Fitting an antibody to a tetratricopeptide repeat protein

A surface that mixes greasy side chains with charged groups and exposed backbone poses a chemical problem. Covering the greasy parts pushes water away, but any polar group buried along with them needs a new hydrogen bond partner. The target here, a tetratricopeptide repeat protein from Nonomuraea, offered such a surface across its helices and loops. No experiment stood behind this work: structures and binding outcomes alike were computed predictions.

The target sequence, possibly one domain of the protein, was: MRRHEQRAHAASELTLLGNTLYTQGDMLGAVIAYRRAARLAPPAMRAAVGLMLGLVLAELGDLRAAQRVLRRAARAEDQIIAGRARRTLTLITSDHLLSPPENLVRAPDIELLDRLARETTLADDRPEPGTPRNGRS

The starting binder was an antibody Fv: VH: EVQLLESGGGLVRPGGSLRLSCAASEFTISNHNMVWVRQAPGKGLEWVSAIMALMGNAYYADSVKSRFTISRDNSKNTLYLQMNSLRAEDTAVYYCARTRGFSTRNLVLWGRGTLVTVSS VL: QSVLTQPPSVSAAPGQKVAVSCSGSSSNIGLNSVSWYQQLPGTAPKLLIYDNNKRPSGIPDRFSGSKSGTSATLGITGLQTGDEADYYCGTLEGSGPGLVFGGGTRLTVL

In silico complex, binder last:
Amino acid sequence: MRRHEQRAHAASELTLLGNTLYTQGDMLGAVIAYRRAARLAPPAMRAAVGLMLGLVLAELGDLRAAQRVLRRAARAEDQIIAGRARRTLTLITSDHLLSPPENLVRAPDIELLDRLARETTLADDRPEPGTPRNGRS
Amino acid sequence: EVQLLESGGGLVRPGGSLRLSCAASEFTISNHNMVWVRQAPGKGLEWVSAIMALMGNAYYADSVKSRFTISRDNSKNTLYLQMNSLRAEDTAVYYCARTRGFSTRNLVLWGRGTLVTVSS
Amino acid sequence: QSVLTQPPSVSAAPGQKVAVSCSGSSSNIGLNSVSWYQQLPGTAPKLLIYDNNKRPSGIPDRFSGSKSGTSATLGITGLQTGDEADYYCGTLEGSGPGLVFGGGTRLTVL
């Protein structure tokens, strides 16, 4: 198996492990799995994993680590991921959870992340010429 | 004032169902991690369930898993605990609580509690 | 039984001091900060100490907390009859959102 294919496969497995650990309530285990996944992931998957990592870090109470990771995700080419990262940053940097006008992170992102991980595993791990940076699936 | 008010407790037979409500005043419930804690008569505190603000995931104590469901209705600013297949050991005063910050470790605001009695 | 171990009762005279212990394990107190709750007779619990040793607004400084290893201690000085209550320690189990509590300590002020 080629090195890029091995890295993409490993990243997908670690992402699915992170999702499972998070839904089971092992949030530190999820963080560890997501950090490892992010190091191995293709760029589009890395952004999605980074968003999830930041959300779980915030729920653990590590708001400084959450902010660092979310600021990186906020620069993603995928505007859905970048937008969610920016909104989450607004929520966790505000002392003002008393001001609730935009609760934009409502549903678990686990299903989206799980879908992206499975789609990455099925794809060739070499970039195709002309593949849009924002359109990864 | 900022407060939580539980309701919906009462007497129910084993195997029955009951839904508890927790109405929040002067804050938006969906912006906070919310917790249910129970206290059997003459006993200590026992964590029951939590719902997380950021992603809405729900978590349960092993003793209530599959029988209880935590939820919230943002339009009514209300937290719920649906309790099914009730047992005598579920008899307790049930409190809802709001955490401090984004973890569940510090229960800063408590309701007054509502009594659930499961008895044949 | 409760996951965290507390003495069932403690007592001391007005003006004196008392310590309430809370013993856990490496997977709860060892990993996580400890909170203390005061429950006056017939009332809901109230957060007394959070993050091992911090007081919420309105809690006098005669209440203090500490943590060492897998154990925590609540200290109360200058005891008043109004301090008669049940005291519970609590913390997270592992890295999840689940809380575990002590069995409670009844403080009597004689």

HC and LC mark the antibody's heavy and light chains, and residues without either label belong to the target. Numbering runs sequentially along each chain and follows no antibody scheme. A script chose the replacements, and each candidate was compared with the reference, meaning the best design up to that point.

HC L54I had a strongly unfavorable effect on predicted binding. In the reference, this leucine in the second heavy-chain binding loop, CDR-H2, rested against target E59. Isoleucine moves the branch closer to the backbone, which may have crowded the loop, but the candidate gave no reliable pose to confirm that.

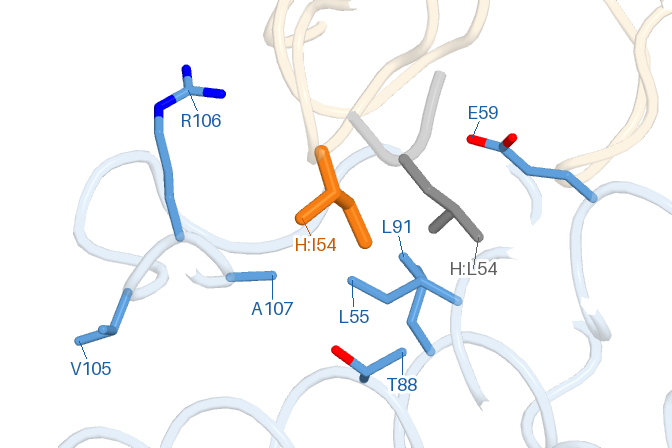
HC L54I near target L55, E59 and L91, with the old side chain gray, the new one orange and target residues blue. Throughout, dashed lines are the polar contacts of just the one model drawn; only those that persist from model to model count as bonds in the text.

With HC L54P, recognition of the target was expected to deteriorate sharply. The leucine's contact with E59 gave way to an uncertain placement. Proline removes a backbone NH and restricts rotation, so it could have distorted CDR-H2.

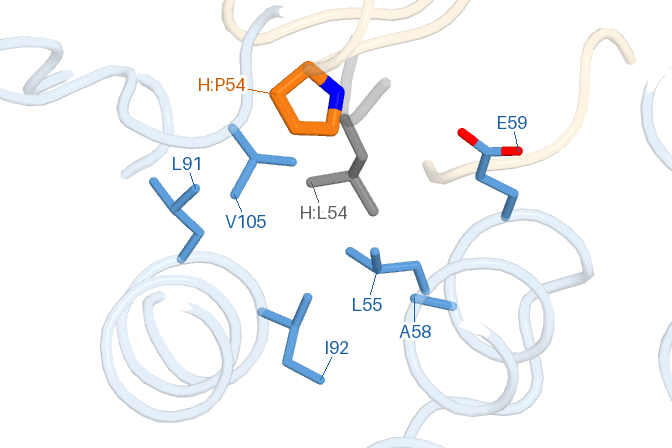
HC L54P overlaid on the reference pose, near target A58, E59 and L91.

LC G96T pushed modelled binding far downward. This CDR-L3 glycine had made a backbone-to-backbone hydrogen bond with target G25, and the candidate could not be placed reliably. Glycine adopts turns that are difficult for a branched residue such as threonine, which may explain the loss.

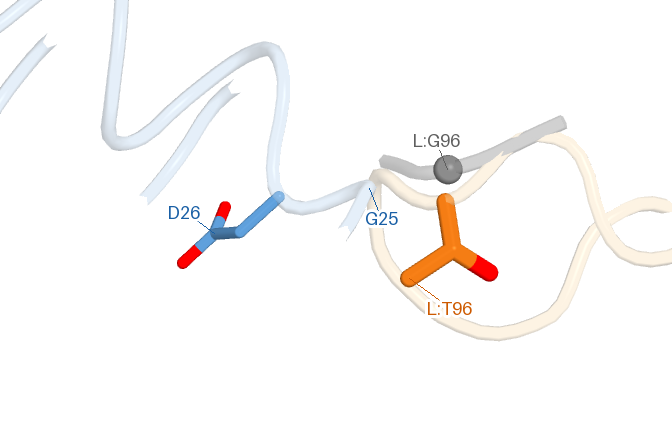
LC G96T overlaid on the reference pose, beside target G25 and D26.

LC G96L seemed to leave predicted affinity much lower. No dependable pose remained to show the bond to G25. Since both a polar and a greasy side chain fared badly, space or backbone shape probably mattered more than polarity.

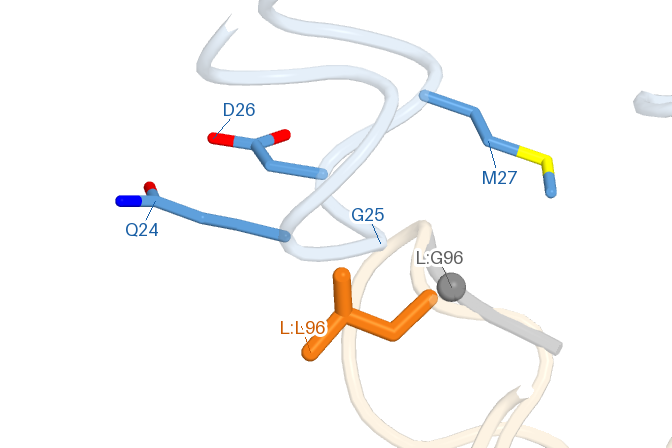
LC G96L overlaid on the reference pose, beside target Q24 through M27.

Carrying HC F102Y, the modelled complex appeared far less stable than the reference. The CDR-H3 phenylalanine had lain against target I92, while the tyrosine's contacts were unresolved. Its added hydroxyl may have lacked room or a partner in those oily surroundings.

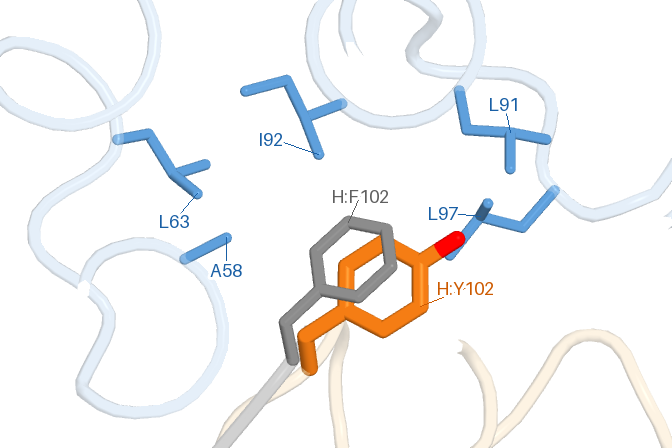
HC F102Y overlaid on the reference pose, near target L91, I92 and L97.

Between HC S30W and the reference, predicted binding favored the reference by a wide margin. This CDR-H1 serine had no consistent target contact, and the candidate had no trustworthy pose, so contacts did not explain the result.

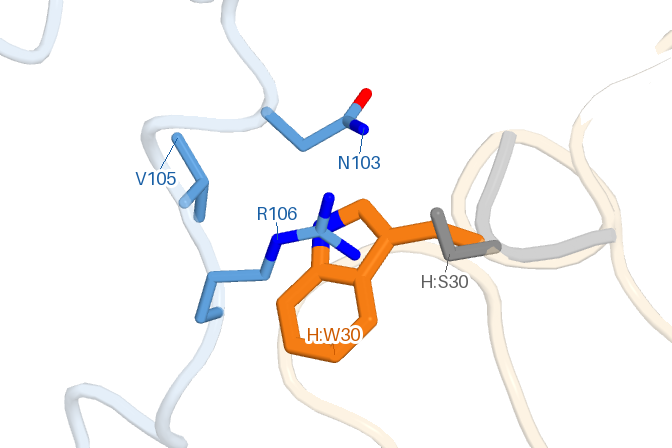
HC S30W overlaid on the reference pose, near target N103, V105 and R106.

The computed effect of LC P97V on binding was very unfavorable. The proline had touched target G25 and M27, whereas the valine could not be located with confidence. Valine is also nonpolar, so the missing ingredient may have been the ring that braced CDR-L3.

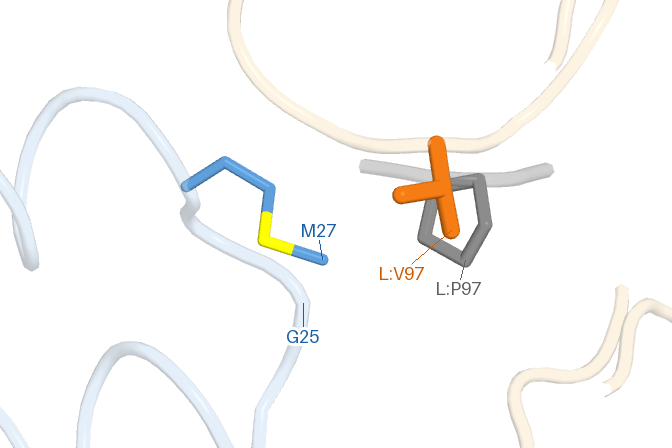
LC P97V beside target G25 and M27.

Once HC F102W was made, predicted recognition worsened greatly. No clear arrangement succeeded the packing against I92. Tryptophan, like tyrosine, adds both size and a polar group, suggesting that this spot preferred a compact, purely hydrocarbon ring.

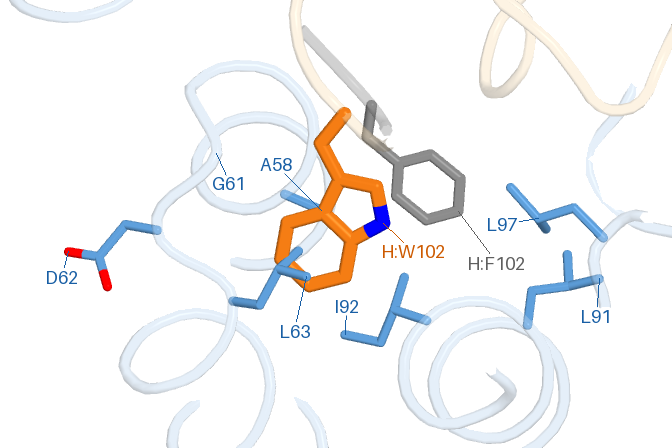
HC F102W overlaid on the reference pose, near target L63, I92 and L97.

HC L54F drove computed binding steeply down. The side chain that had met E59 stayed hydrophobic but became larger and flatter, and the pose became doubtful. Greasiness alone was apparently not enough.

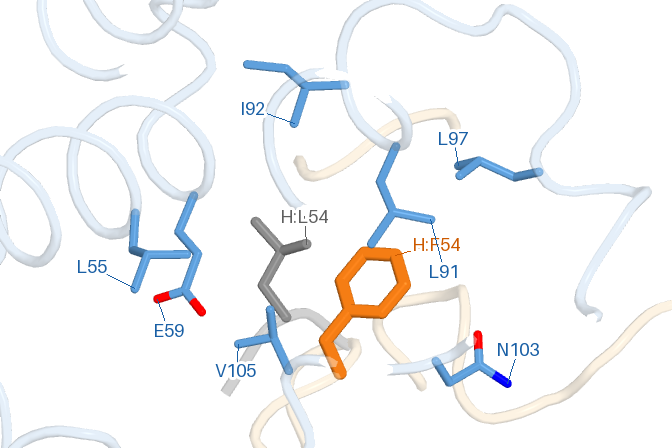
HC L54F overlaid on the reference pose, near target E59, L91 and I92.

HC L54A appeared to leave expected affinity far lower. Alanine removed most of the side chain that had reached E59, and no convincing pose emerged. With isoleucine, proline and phenylalanine also losing, leucine's particular shape was the likely requirement.

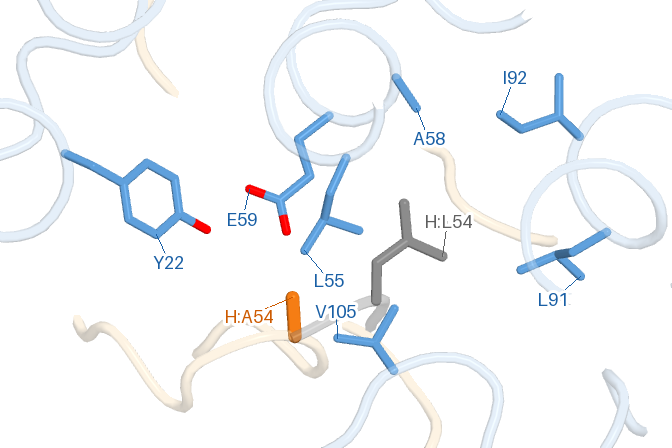
HC L54A near target L55, A58 and E59.

With HC M55W, the predicted complex looked much less stable than the reference. This CDR-H2 methionine had nestled against target Y22, M52 and L55. The candidate's contacts were uncertain, but a rigid double ring may have been too bulky there.

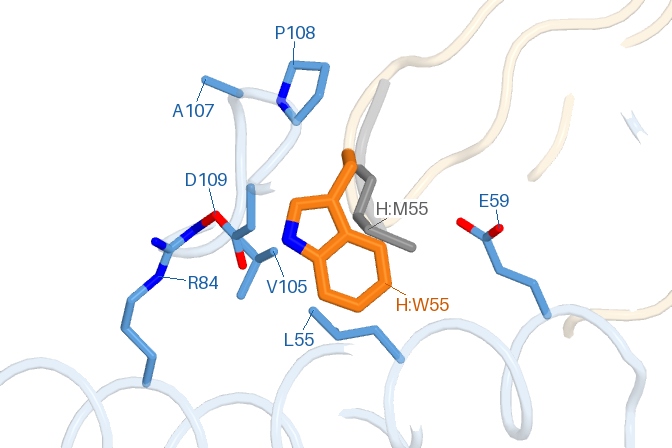
HC M55W overlaid on the reference pose, near target L55, E59 and R84.

Setting LC S95V against the reference gave the reference a large advantage in modelled binding. The CDR-L3 serine had hydrogen bonded to target D26 and the backbone of M27 and L28, while also touching L28. Valine has no hydroxyl to support such a network, which plausibly explained the lack of a settled pose.

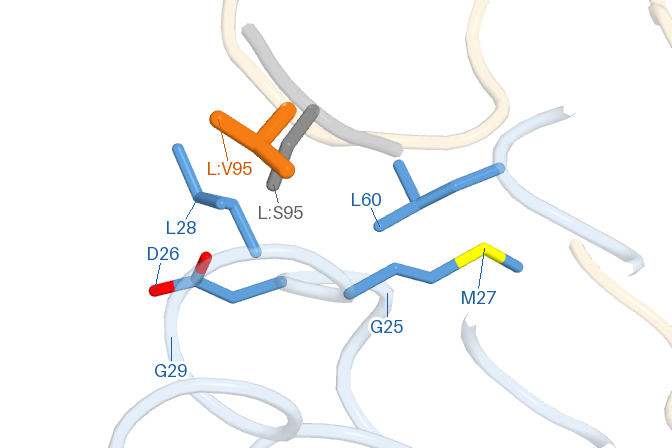
LC S95V overlaid on the reference pose, beside target D26, M27 and L28.

HC N57D registered as highly unfavorable for predicted binding. The CDR-H2 asparagine had leaned on target Y22, and the aspartate's placement was unclear. The two are nearly the same shape, which pointed to the new negative charge, perhaps repelled by target E59.

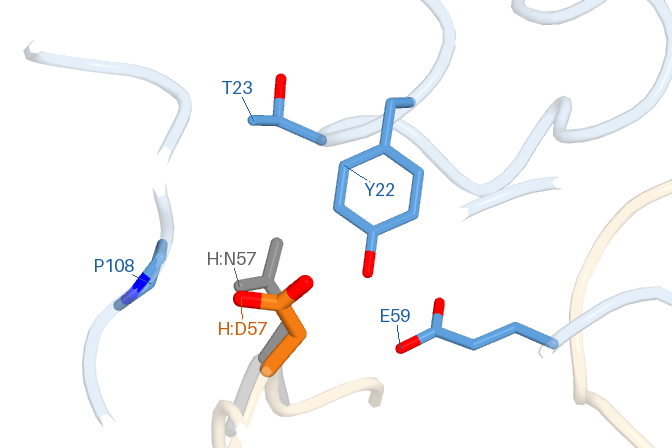
HC N57D overlaid on the reference pose, near target Y22, T23 and E59.

After HC M55R, recognition was predicted to deteriorate badly. The packing against target Y22, M52 and L55 had no reliable counterpart in the candidate. Arginine's charge may have suited those neighbors poorly, though large size was the trait it shared with tryptophan.

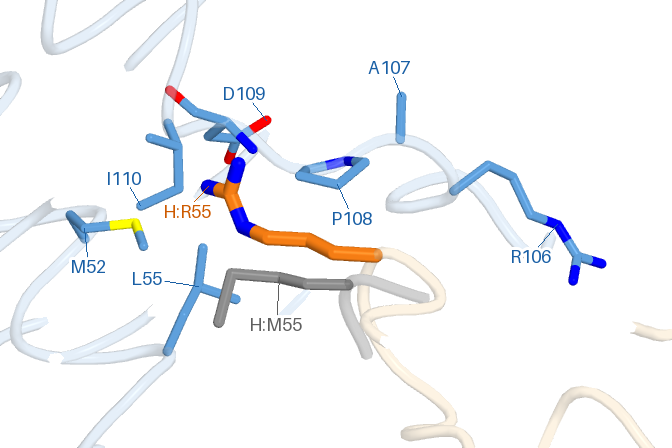
HC M55R overlaid on the reference pose, near target M52, L55 and D109.

HC M55A pushed predicted binding upward, and this candidate became the reference. Alanine kept the contact with Y22, gave up target M52 and L55, and gained a hydrogen bond from its own backbone to E59. A smaller side chain may have let the loop settle more comfortably, which would also fit the losses with tryptophan and arginine.

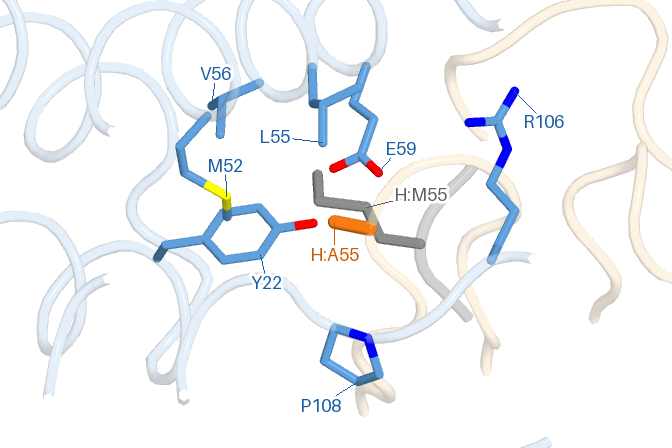
HC M55A near target Y22, M52, L55 and E59.

HC R100F, added on top of HC M55A, seemed to leave computed affinity higher, and it was carried forward. The CDR-H3 arginine had made no lasting contact, but phenylalanine lay against target L98, S99 and P100. Leucine and proline offer nonpolar faces, a likely match for an aromatic ring.

The pose also shifted. HC G101 formed a backbone-to-backbone hydrogen bond with L97, HC F102 reached that same leucine, and HC V2 met L104. Meanwhile HC A55 lost its bond to E59 and LC P97 left G25, so the gain probably reflected a trade across the interface.

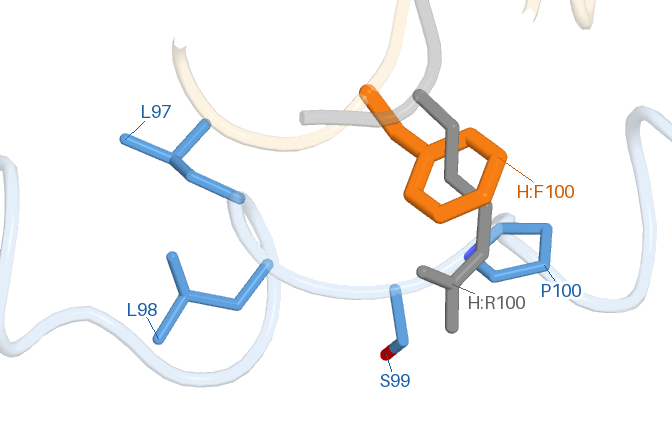
HC R100F beside target L97 through P100, with the old binder overlaid on the new pose.

With LC L92R joining those two replacements, the modelled complex appeared far more stable than the reference, and the change was kept. The CDR-L3 leucine had had no regular partner on the target, whereas arginine hydrogen bonded to the backbone of E59. Its long reach and hydrogen-donating tip probably suited an available carbonyl there.

The antibody moved again. The backbones of HC S30 and HC A53 gained hydrogen bonds to R87, and HC Y59 touched T23, as it had at the start. HC N57 left Y22, while LC S95 lost its bond to M27 and its packing against L28. The arginine's own bond may therefore have supplied only part of the benefit.

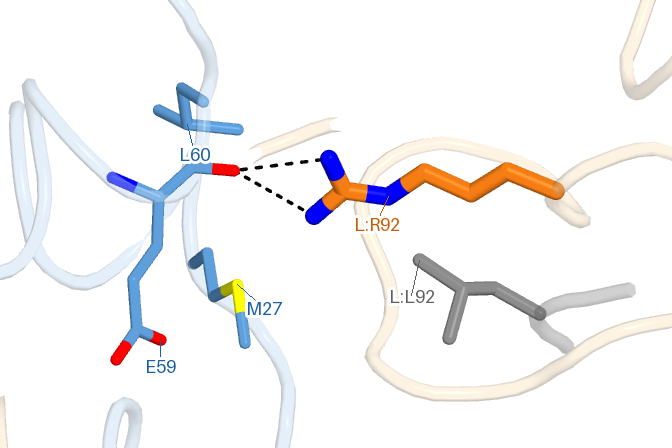
LC L92R near target M27, E59 and L60.

The best design overall combined HC M55A, HC R100F and LC L92R. It had a confidently modelled interface and was predicted to bind far better than the starting antibody.

Its sequence was: VH: EVQLLESGGGLVRPGGSLRLSCAASEFTISNHNMVWVRQAPGKGLEWVSAIMALAGNAYYADSVKSRFTISRDNSKNTLYLQMNSLRAEDTAVYYCARTFGFSTRNLVLWGRGTLVTVSS VL: QSVLTQPPSVSAAPGQKVAVSCSGSSSNIGLNSVSWYQQLPGTAPKLLIYDNNKRPSGIPDRFSGSKSGTSATLGITGLQTGDEADYYCGTREGSGPGLVFGGGTRLTVL

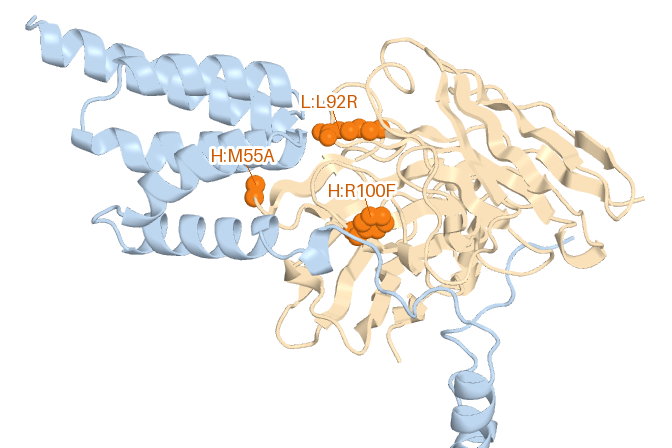
The whole final complex, with the target pale blue, the binder pale orange and the side chains changed by HC M55A, HC R100F and LC L92R as orange spheres.

Taken together, the predictions favored closely fitted hydrophobic side chains. In the final model, HC L54 covered target T88, L91 and I92, HC F102 covered L91, I92, L97 and L98, and HC F100 lay along L98 through P100. HC V108, HC L109 and LC Y50 extended that cover over the target loop from P100 to L104.

They also favored hydrogen bonds involving backbone: a long donor at LC 92 for E59, HC Y59 for Y22, HC G101 for L97, LC S57 for E102, and the main chain of HC S30 and HC A53 for R87. Beside Y22, they preferred a small residue at HC 55.

The changes to avoid, all tested in the starting design, were reshaping HC L54, enlarging HC F102, adding bulk at HC 30 or HC 55, placing an acid at HC 57, and disturbing the serine, glycine and proline at LC 95 to 97. The predictions rewarded keeping those features while giving idle loop positions a side chain matched to the nearby target surface.